# A nanobody against GspB, side chain by side chain

Our target is general secretion pathway protein GspB from Dokdonella sp.

The target sequence, possibly one domain of the protein: AGAAPAAATAGAAAAPAAAAESNLKLMWELPLATRRSLPELKLSMHVFATQPDQRFVIINGERRAEGDEFEGLKLIEIRSDGVVLEYEGARFLYPRGGR

The starting nanobody, numbered sequentially along its chain: QVQLVESGGGLVQAGGSLRLSCAASGLTSDNYAVAWFRRAPGKEREFVAAILLFYGNTYYADSVKGRFTISRDHAKNTVSLQMNSLRPEDTAVYYCAAIEYGSYFDVGYEEDYDYWGQGTRVTVSA

Modelled complex:
């Protein structure tokens, strides 16, 4: 019988194509004045699902979803490769597993 | 060591109902997702439903939304799948799976799940 296989190690690595479409900046590419005022962000959980309204993250200890606003930021999109945030009119990608 | 044991499979007529249970032991915390996957004869295994134990969020494949309900019984440390309005295409071996989630996982991606039960067979007759 088909015993459940061990979890495959196939990468959940996000496809890089999303960056090309959005032409998104990384956080360190934001203007210096913006970066100085940006609050510290700690992404501790990132749940991806096919339906966007079922995705969520834990940022700075709180559960957050697309459309949420916190500490002057707006969460625009939860993607498999990271979280798209907007701060002071600038959008940037906070990549999966990084700053 | 996480161990998962499924039960509740069987033969049922189309339109009927069946309740599957997954007994989970060895969970070190509530930081687990528990999911049901199924494999129909000659097909690849596919996602059915999931629940995040601590957060309570539930997820469903489009093919089962409105008919299946996943739930957790805290007292018995079990996760159940209530299957209503069953159809012949629901015939499959149903597997319970779990992962202790870290910084990232895709709820519907079977390769992200580390722990698996042996499966329970569900047959839906026309």
């Amino acid at each position: 019988a088909g015993a459940a296989p061990a979890a495959a190690t196939a990468g959940a690595a996000a496809a890089p194509a999303a960056a090309a479409e959005s032409n998104l900046k990384l956080m360190w590419e934001l203007p210096l004045a913006t970066r100085r005022s940006l609050p510290e962000l700690k992404l501790s959980m990132h749940v991806f699902a096919t339906q966007p309204d079922q995705r969520f993250v834990i940022i700075n200890g709180e559960r957050r979803a697309e459309g949420d606003e916190f500490e002057g930021l707006k969460l625009i999109e939860i993607r498999s490769d990271g979280v798209v945030l907007e701060y002071e009119g600038a959008r940037f990608l906070y990549p999966r597993g990084g700053r | 060591q996480v161990q998962l044991v499924e039960s509740g499979g069987g033969l049922v007529q189309a339109g009927g109902s069946l309740r599957l249970s997954c007994a989970a032991s060895g969970l070190t915390s509530d930081n687990y997702a528990v999911a049901w996957f199924r494999r129909a004869p000659g097909k690849e295994r596919e996602f059915v439903a999931a629940i995040l134990l601590f957060y309570g969020n539930t997820y469903y494949a489009d093919s089962v939304k409105g008919r299946f309900t996943i739930s957790r019984d805290h007292a018995k440390n079990t996760v159940s799948l209530q299957m209503n309005s069953l159809r012949p295409e629901d015939t499959a071996v149903y597997y319970c799976a779990a992962i202790e989630y870290g910084s990232y996982f895709d709820v519907g991606y079977e390769e992200d799940y580390d722990y698996w039960g042996q499966g329970t067979r569900v047959t839906v007759s026309a």

Every structure and every effect on binding here is computed rather than measured.

## The side chains around target M45, F48 and F56

We begin with Y55F, in the binder's CDR2. This variant's affinity for the target is estimated to be higher than that of the starting design. The tyrosine lies against target F56, I58 and R63, while the phenylalanine lies against target M45, F56 and I58. That patch is mostly nonpolar, so shedding a hydroxyl plausibly spares the cost of pulling a polar group out of water. The variant becomes our template, the best design so far, on which the next replacement is made.

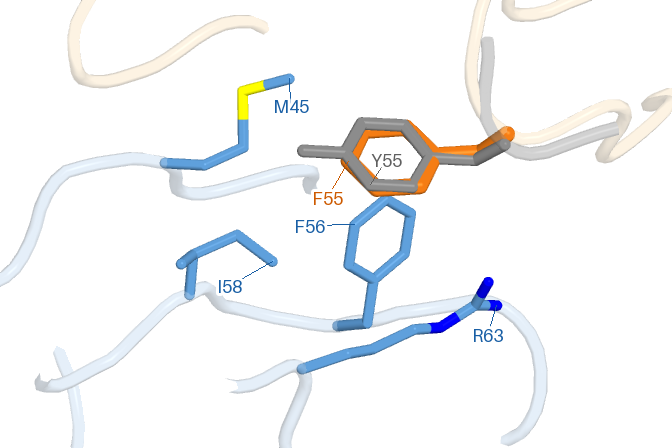
Y55F, with the old side chain in gray, the new one in orange, and target M45, F56, I58 and R63 in blue. Each close-up shows one of several predicted models, with close polar atoms joined by dashes; the text counts only contacts that most of the models share.

Now to CDR3, where the computed result for Y104D is far weaker binding. Binder Y104 rests against target H46, F48, S80 and R96, and hydrogen-bonds to that arginine. With aspartate, the nanobody cannot be placed reliably on the target. You might expect an acid to suit an arginine, but a short carboxylate probably cannot cover the surface that the ring does. We keep the tyrosine.

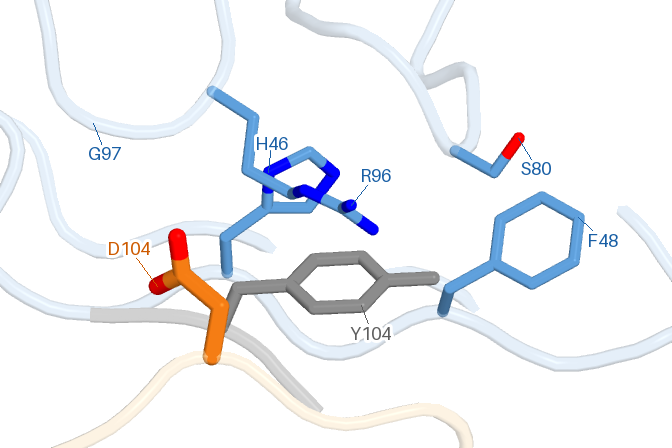
Y104D, laid onto the earlier design's pose, with target H46, F48, S80, R96 and G97.

After Y101K, also in CDR3, predicted binding deteriorates. The binder's tyrosine leans on target M45, and the lysine variant gives no trustworthy complex to inspect. Methionine offers a greasy surface and nothing to compensate a charge, which may explain the loss. The template stands.

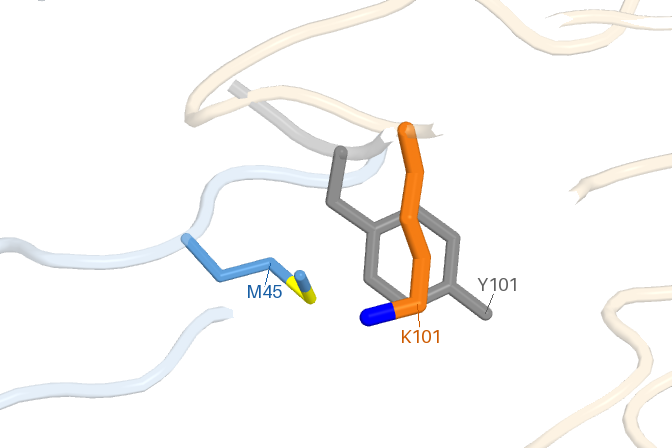
Y101K beside target M45.

For the binder carrying F55P, the modelled association is strongly disfavored relative to the template. The ring that covers target M45, F56 and I58 is gone, and no clear binding mode emerges. Proline has little reach and also restricts the backbone, so both lost packing and a distorted CDR2 could contribute. Binder F55 stays.

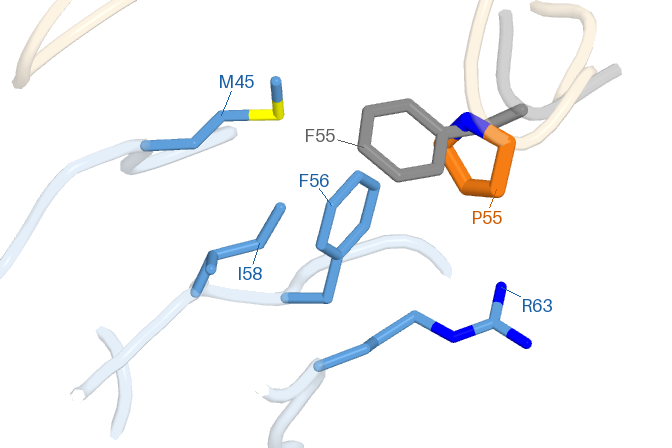
F55P with target M45, F56, I58 and R63.

The next step is a pair, L52G/Y101F. Next to the template, this variant is predicted to bind far worse. In the template, binder L52 touches target V47 and F56, and binder Y101 touches target M45; the variant's position is uncertain. Removing a whole leucine side chain looks more drastic than removing a hydroxyl, but we cannot separate the effects, and we take neither forward.

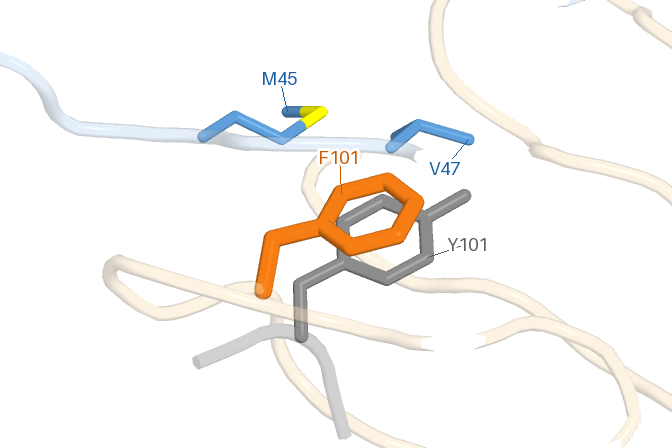
Y101F, from the L52G/Y101F pair, with target M45 and V47.

## Hydrogen bonds at target Q54 and H46

Given T58H, the variant is expected to roughly equal the template in binding. Binder T58, in CDR2, hydrogen-bonds through its backbone to target Q54, whereas the histidine only grazes that residue. Loosening this contact seems to cost little. With no gain either, the template is unchanged.

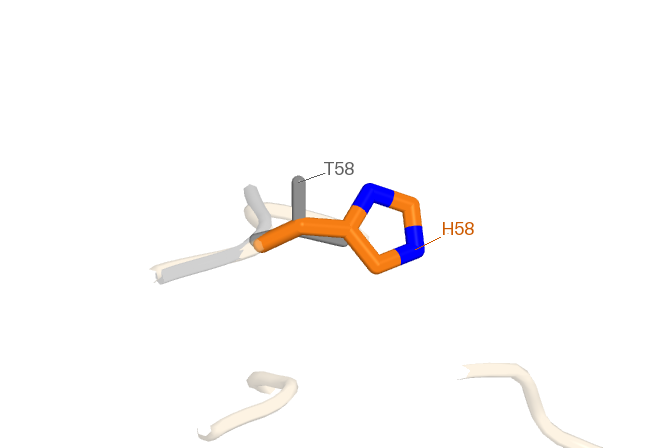
T58H, with no target residue near enough to be drawn.

The S103G variant's affinity is estimated to be higher than the template's. Serine and glycine make the same main-chain hydrogen bond from CDR3 to the backbone of target H46, so the contacts do not explain the gain. Perhaps glycine, with its wider range of backbone angles, lets the loop lie along the target's strand with less strain. We carry S103G forward.

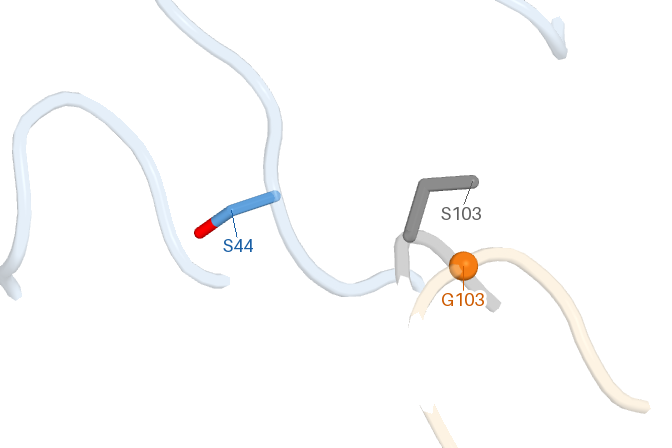
S103G beside target S44.

For Y59F, back in CDR2, the computation gives weaker binding. Both rings sit against target A49 and Q54, but only tyrosine hydrogen-bonds to the backbone of that glutamine. Compare binder position 55, where the same replacement helps. Here the hydroxyl has a partner, and that bond is the likely difference. We keep Y59.

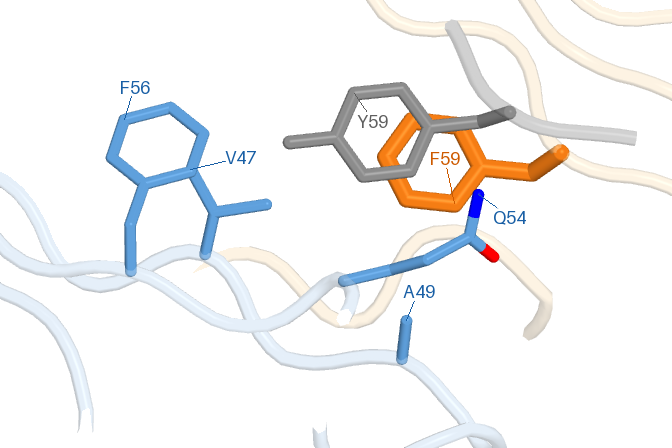
Y59F with target V47, A49, Q54 and F56.

## Target R63 and the neighboring strands

After N57E/F105Y, predicted binding deteriorates sharply. In the template, binder N57 hydrogen-bonds to target R63, while binder F105 pairs its backbone with those of target H46 and F48 and rests on target V47. The variant has no dependable bound structure. The glutamate may be too long, or the new hydroxyl may be unwelcome on a nonpolar surface; this step cannot tell us which. Both are dropped.

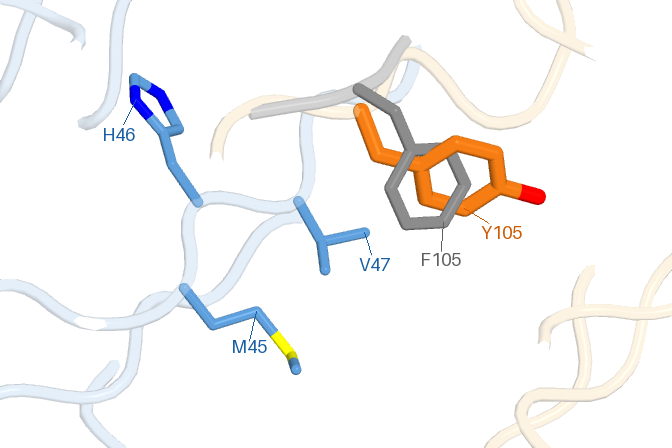
F105Y, from the N57E/F105Y pair, with target M45, H46 and V47.

For the binder carrying Y59W, association is predicted to be heavily disfavored relative to the template. We give up the tyrosine's fit against target A49 and Q54, and get no convincing complex in return. Tryptophan lacks the hydroxyl, as phenylalanine does, and its extra bulk may account for the larger penalty. Tyrosine stays.

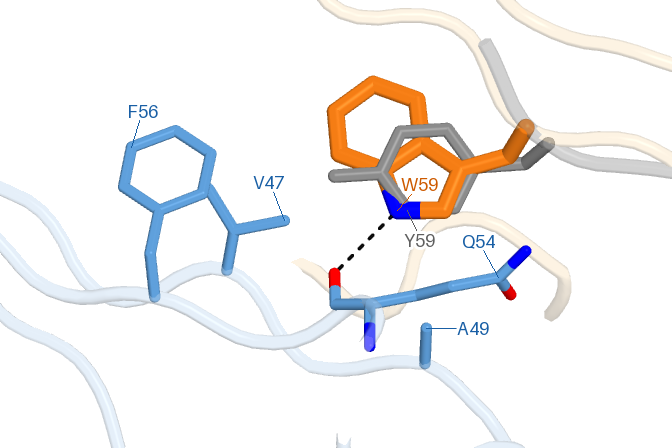
Y59W with target V47, A49, Q54 and F56.

Now take N57D. Next to the template, this variant is modelled to bind better. The hydrogen bond to target R63 becomes a salt bridge. Aspartate has nearly the shape of asparagine, so it can presumably add a complementary charge without moving the loop. The earlier glutamate carries that charge too, but it is longer and comes with another replacement. N57D joins the template.

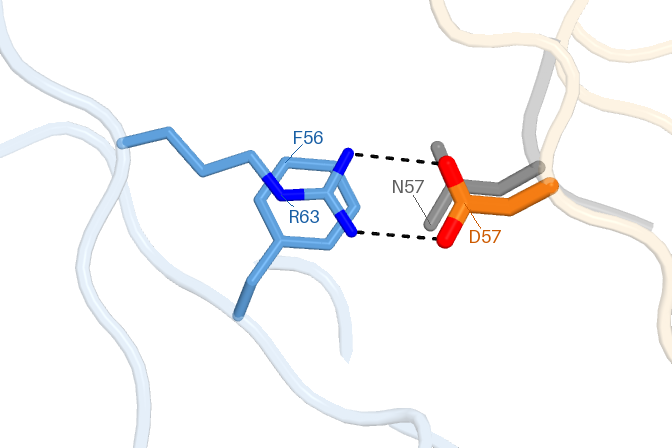
N57D with target F56 and R63.

Given Y104D again, now on this template, the variant is expected to fall far short in binding. Binder Y104 still contacts target H46, F48, S80 and R96, though without its hydrogen bond to the arginine. Aspartate once more leaves the complex unresolved. The penalty is large even with no such bond to lose, which points to the ring's packing as the important contribution. We retain Y104.

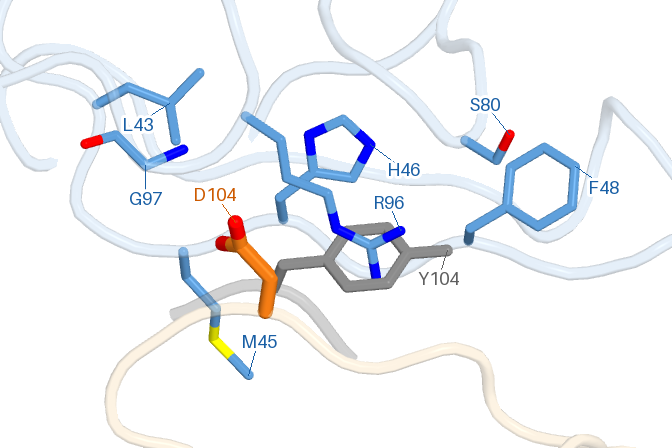
Y104D with target L43, M45, H46, F48, S80, R96 and G97.

## In and around the CDR2 and CDR3 contacts

The I99T variant's affinity is estimated to be close to the template's. Neither isoleucine nor threonine makes a lasting contact with the target from this CDR3 position, which fits the indifference to a smaller, more polar side chain. We leave I99 in place.

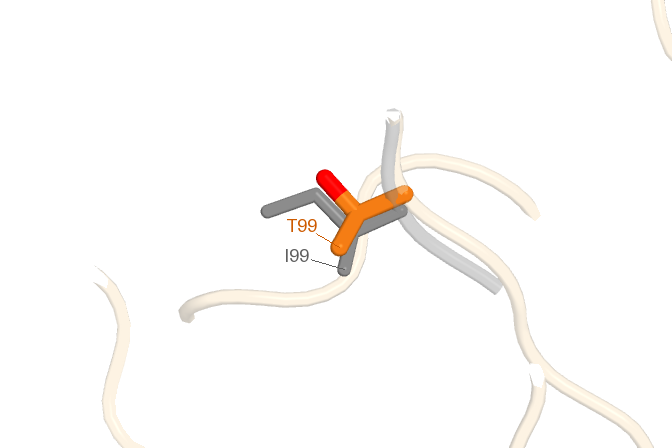
I99T, with no target residue close enough to show.

For T58S, computed binding is essentially unaltered. Serine preserves the hydrogen bond from the binder's backbone to target Q54, a bond that needs no methyl group. Together with the histidine result, this suggests that the side chain here matters little. The template keeps threonine.

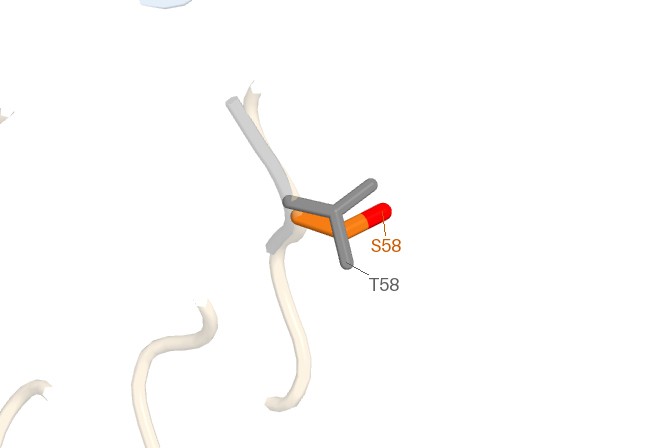
T58S, with no target residue within drawing range.

After D57N/Y104F, modelled binding deteriorates. At binder position 57, the salt bridge with target R63 reverts to a hydrogen bond. At 104, phenylalanine meets target H46, F48, S80 and R96 just as tyrosine does. Since N57D helps on its own, undoing it is the likelier cause, although we have no separate test of Y104F. Neither is adopted.

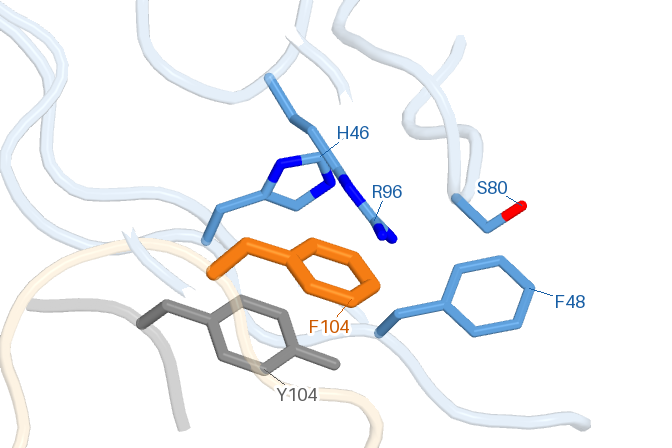
Y104F, from the D57N/Y104F pair, with target H46, F48, S80 and R96.

## Along the target strand from S44 to F48

For the binder carrying Y101L/Y109D, the predicted association is favored over the template. Leucine takes over the tyrosine's contact with target M45, and binder position 109 has no persistent contact before or after. Nearby, binder G103 gains a main-chain hydrogen bond to the backbone of target S44. Leucine is a natural nonpolar partner for methionine, but either replacement could be helping CDR3 settle against the strand. The credit goes to the pair, and both enter the template.

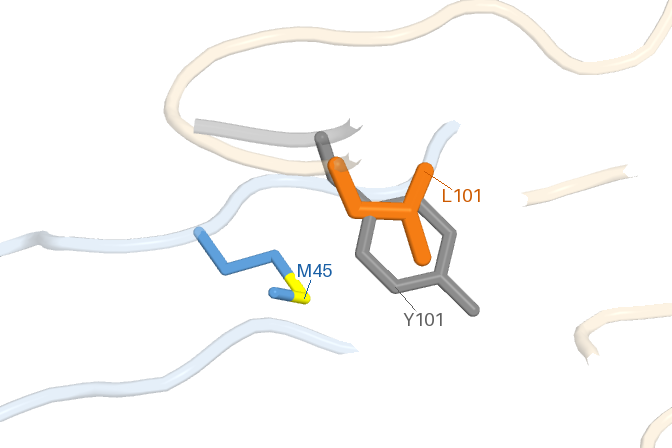
Y101L, from the Y101L/Y109D pair, beside target M45.

We turn to CDR1 with N31L. Next to the template, this variant is predicted to bind far worse. The asparagine only brushes target M45, and leucine makes no stable contact, which hardly explains so large an effect. Notice, though, that the backbone bond between binder G103 and target S44 disappears. Binder N31 may help hold CDR3 in shape, and we keep it.

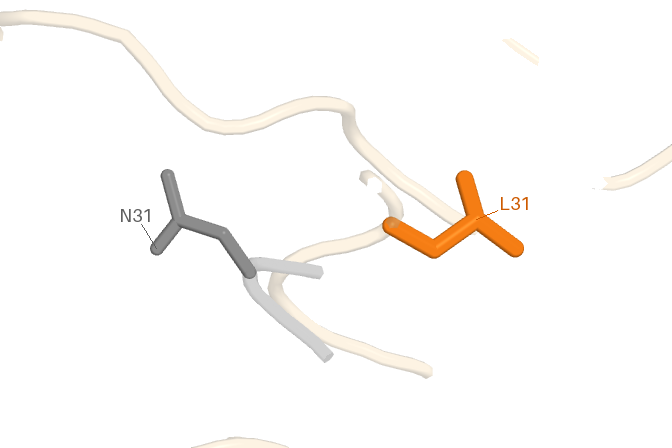
N31L, with the old binder laid onto the new pose and no target residue near enough to be drawn.

Given D106P, the variant is expected to about match the template in binding. The binder's aspartate lies against target F48, while proline scarcely reaches it. Meanwhile, binder L52 picks up contact with target V47, and binder F55 with target I58. These shifts may offset one another, and the template stays as it is.

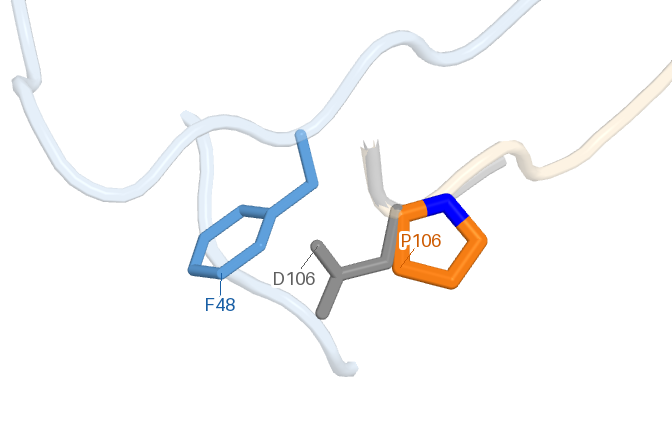
D106P beside target F48.

The V107G variant's affinity is estimated to be lower than the template's. Valine pairs its backbone with that of target F48; glycine has no steady hold on the target. Binder F105 gains contact with target V47, but binder F55 loses the contact it has with target R63 in this template, and binder G103 loses its bond to target S44. Valine favors an extended backbone, so glycine may let this end of the pairing fray. We keep V107.

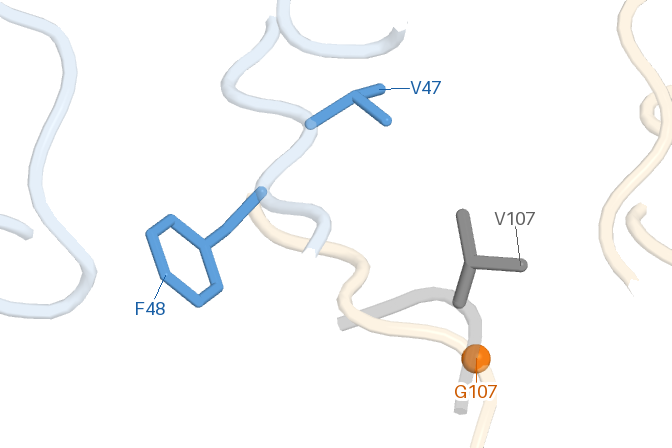
V107G with target V47 and F48.

## The interface as a whole

The best design overall is therefore Y55F/N57D/Y101L/S103G/Y109D. It is predicted to bind far better than the start, and its interface is modelled with confidence.

Its sequence: QVQLVESGGGLVQAGGSLRLSCAASGLTSDNYAVAWFRRAPGKEREFVAAILLFFGDTYYADSVKGRFTISRDHAKNTVSLQMNSLRPEDTAVYYCAAIELGGYFDVGDEEDYDYWGQGTRVTVSA

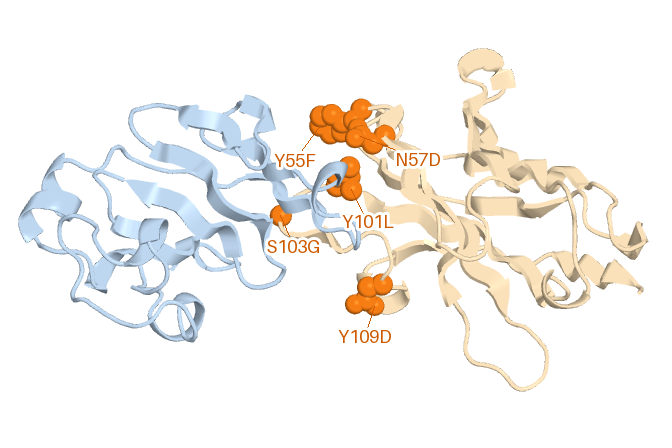
The whole final complex, with the target in pale blue, the binder in pale orange, and the side chains that differ from the start as orange spheres.

So what does GspB want from a binder? The predictions favor a CDR3 that pairs backbone to backbone with the target's strand: binder G103 with target S44 and H46, binder F105 with target H46 and F48, and binder V107 with target F48. Along that stretch of the binder, they prefer glycine to serine at 103, but valine to glycine at 107. They also favor an aromatic ring at 104, spread over target H46, F48, S80 and R96, and a hydrophobic side chain at 101 against target M45, with leucine doing best in the company of binder D109.

In CDR2, the predictions favor phenylalanine at 55 on the nonpolar patch around target M45 and F56, aspartate at 57 opposite target R63, and tyrosine at 59 to reach the backbone of target Q54. Binder L52, against target F56, is prudent to keep, though it is only changed as part of a pair. Binder positions 58, 99 and 106 tolerate the replacements tried.

The predictions argue against a charged side chain in place of packing, as in Y101K and Y104D, against proline at binder position 55, and against removing the hydroxyl or enlarging the ring at 59. They also favor keeping asparagine over leucine at binder position 31, even though it hardly meets the target.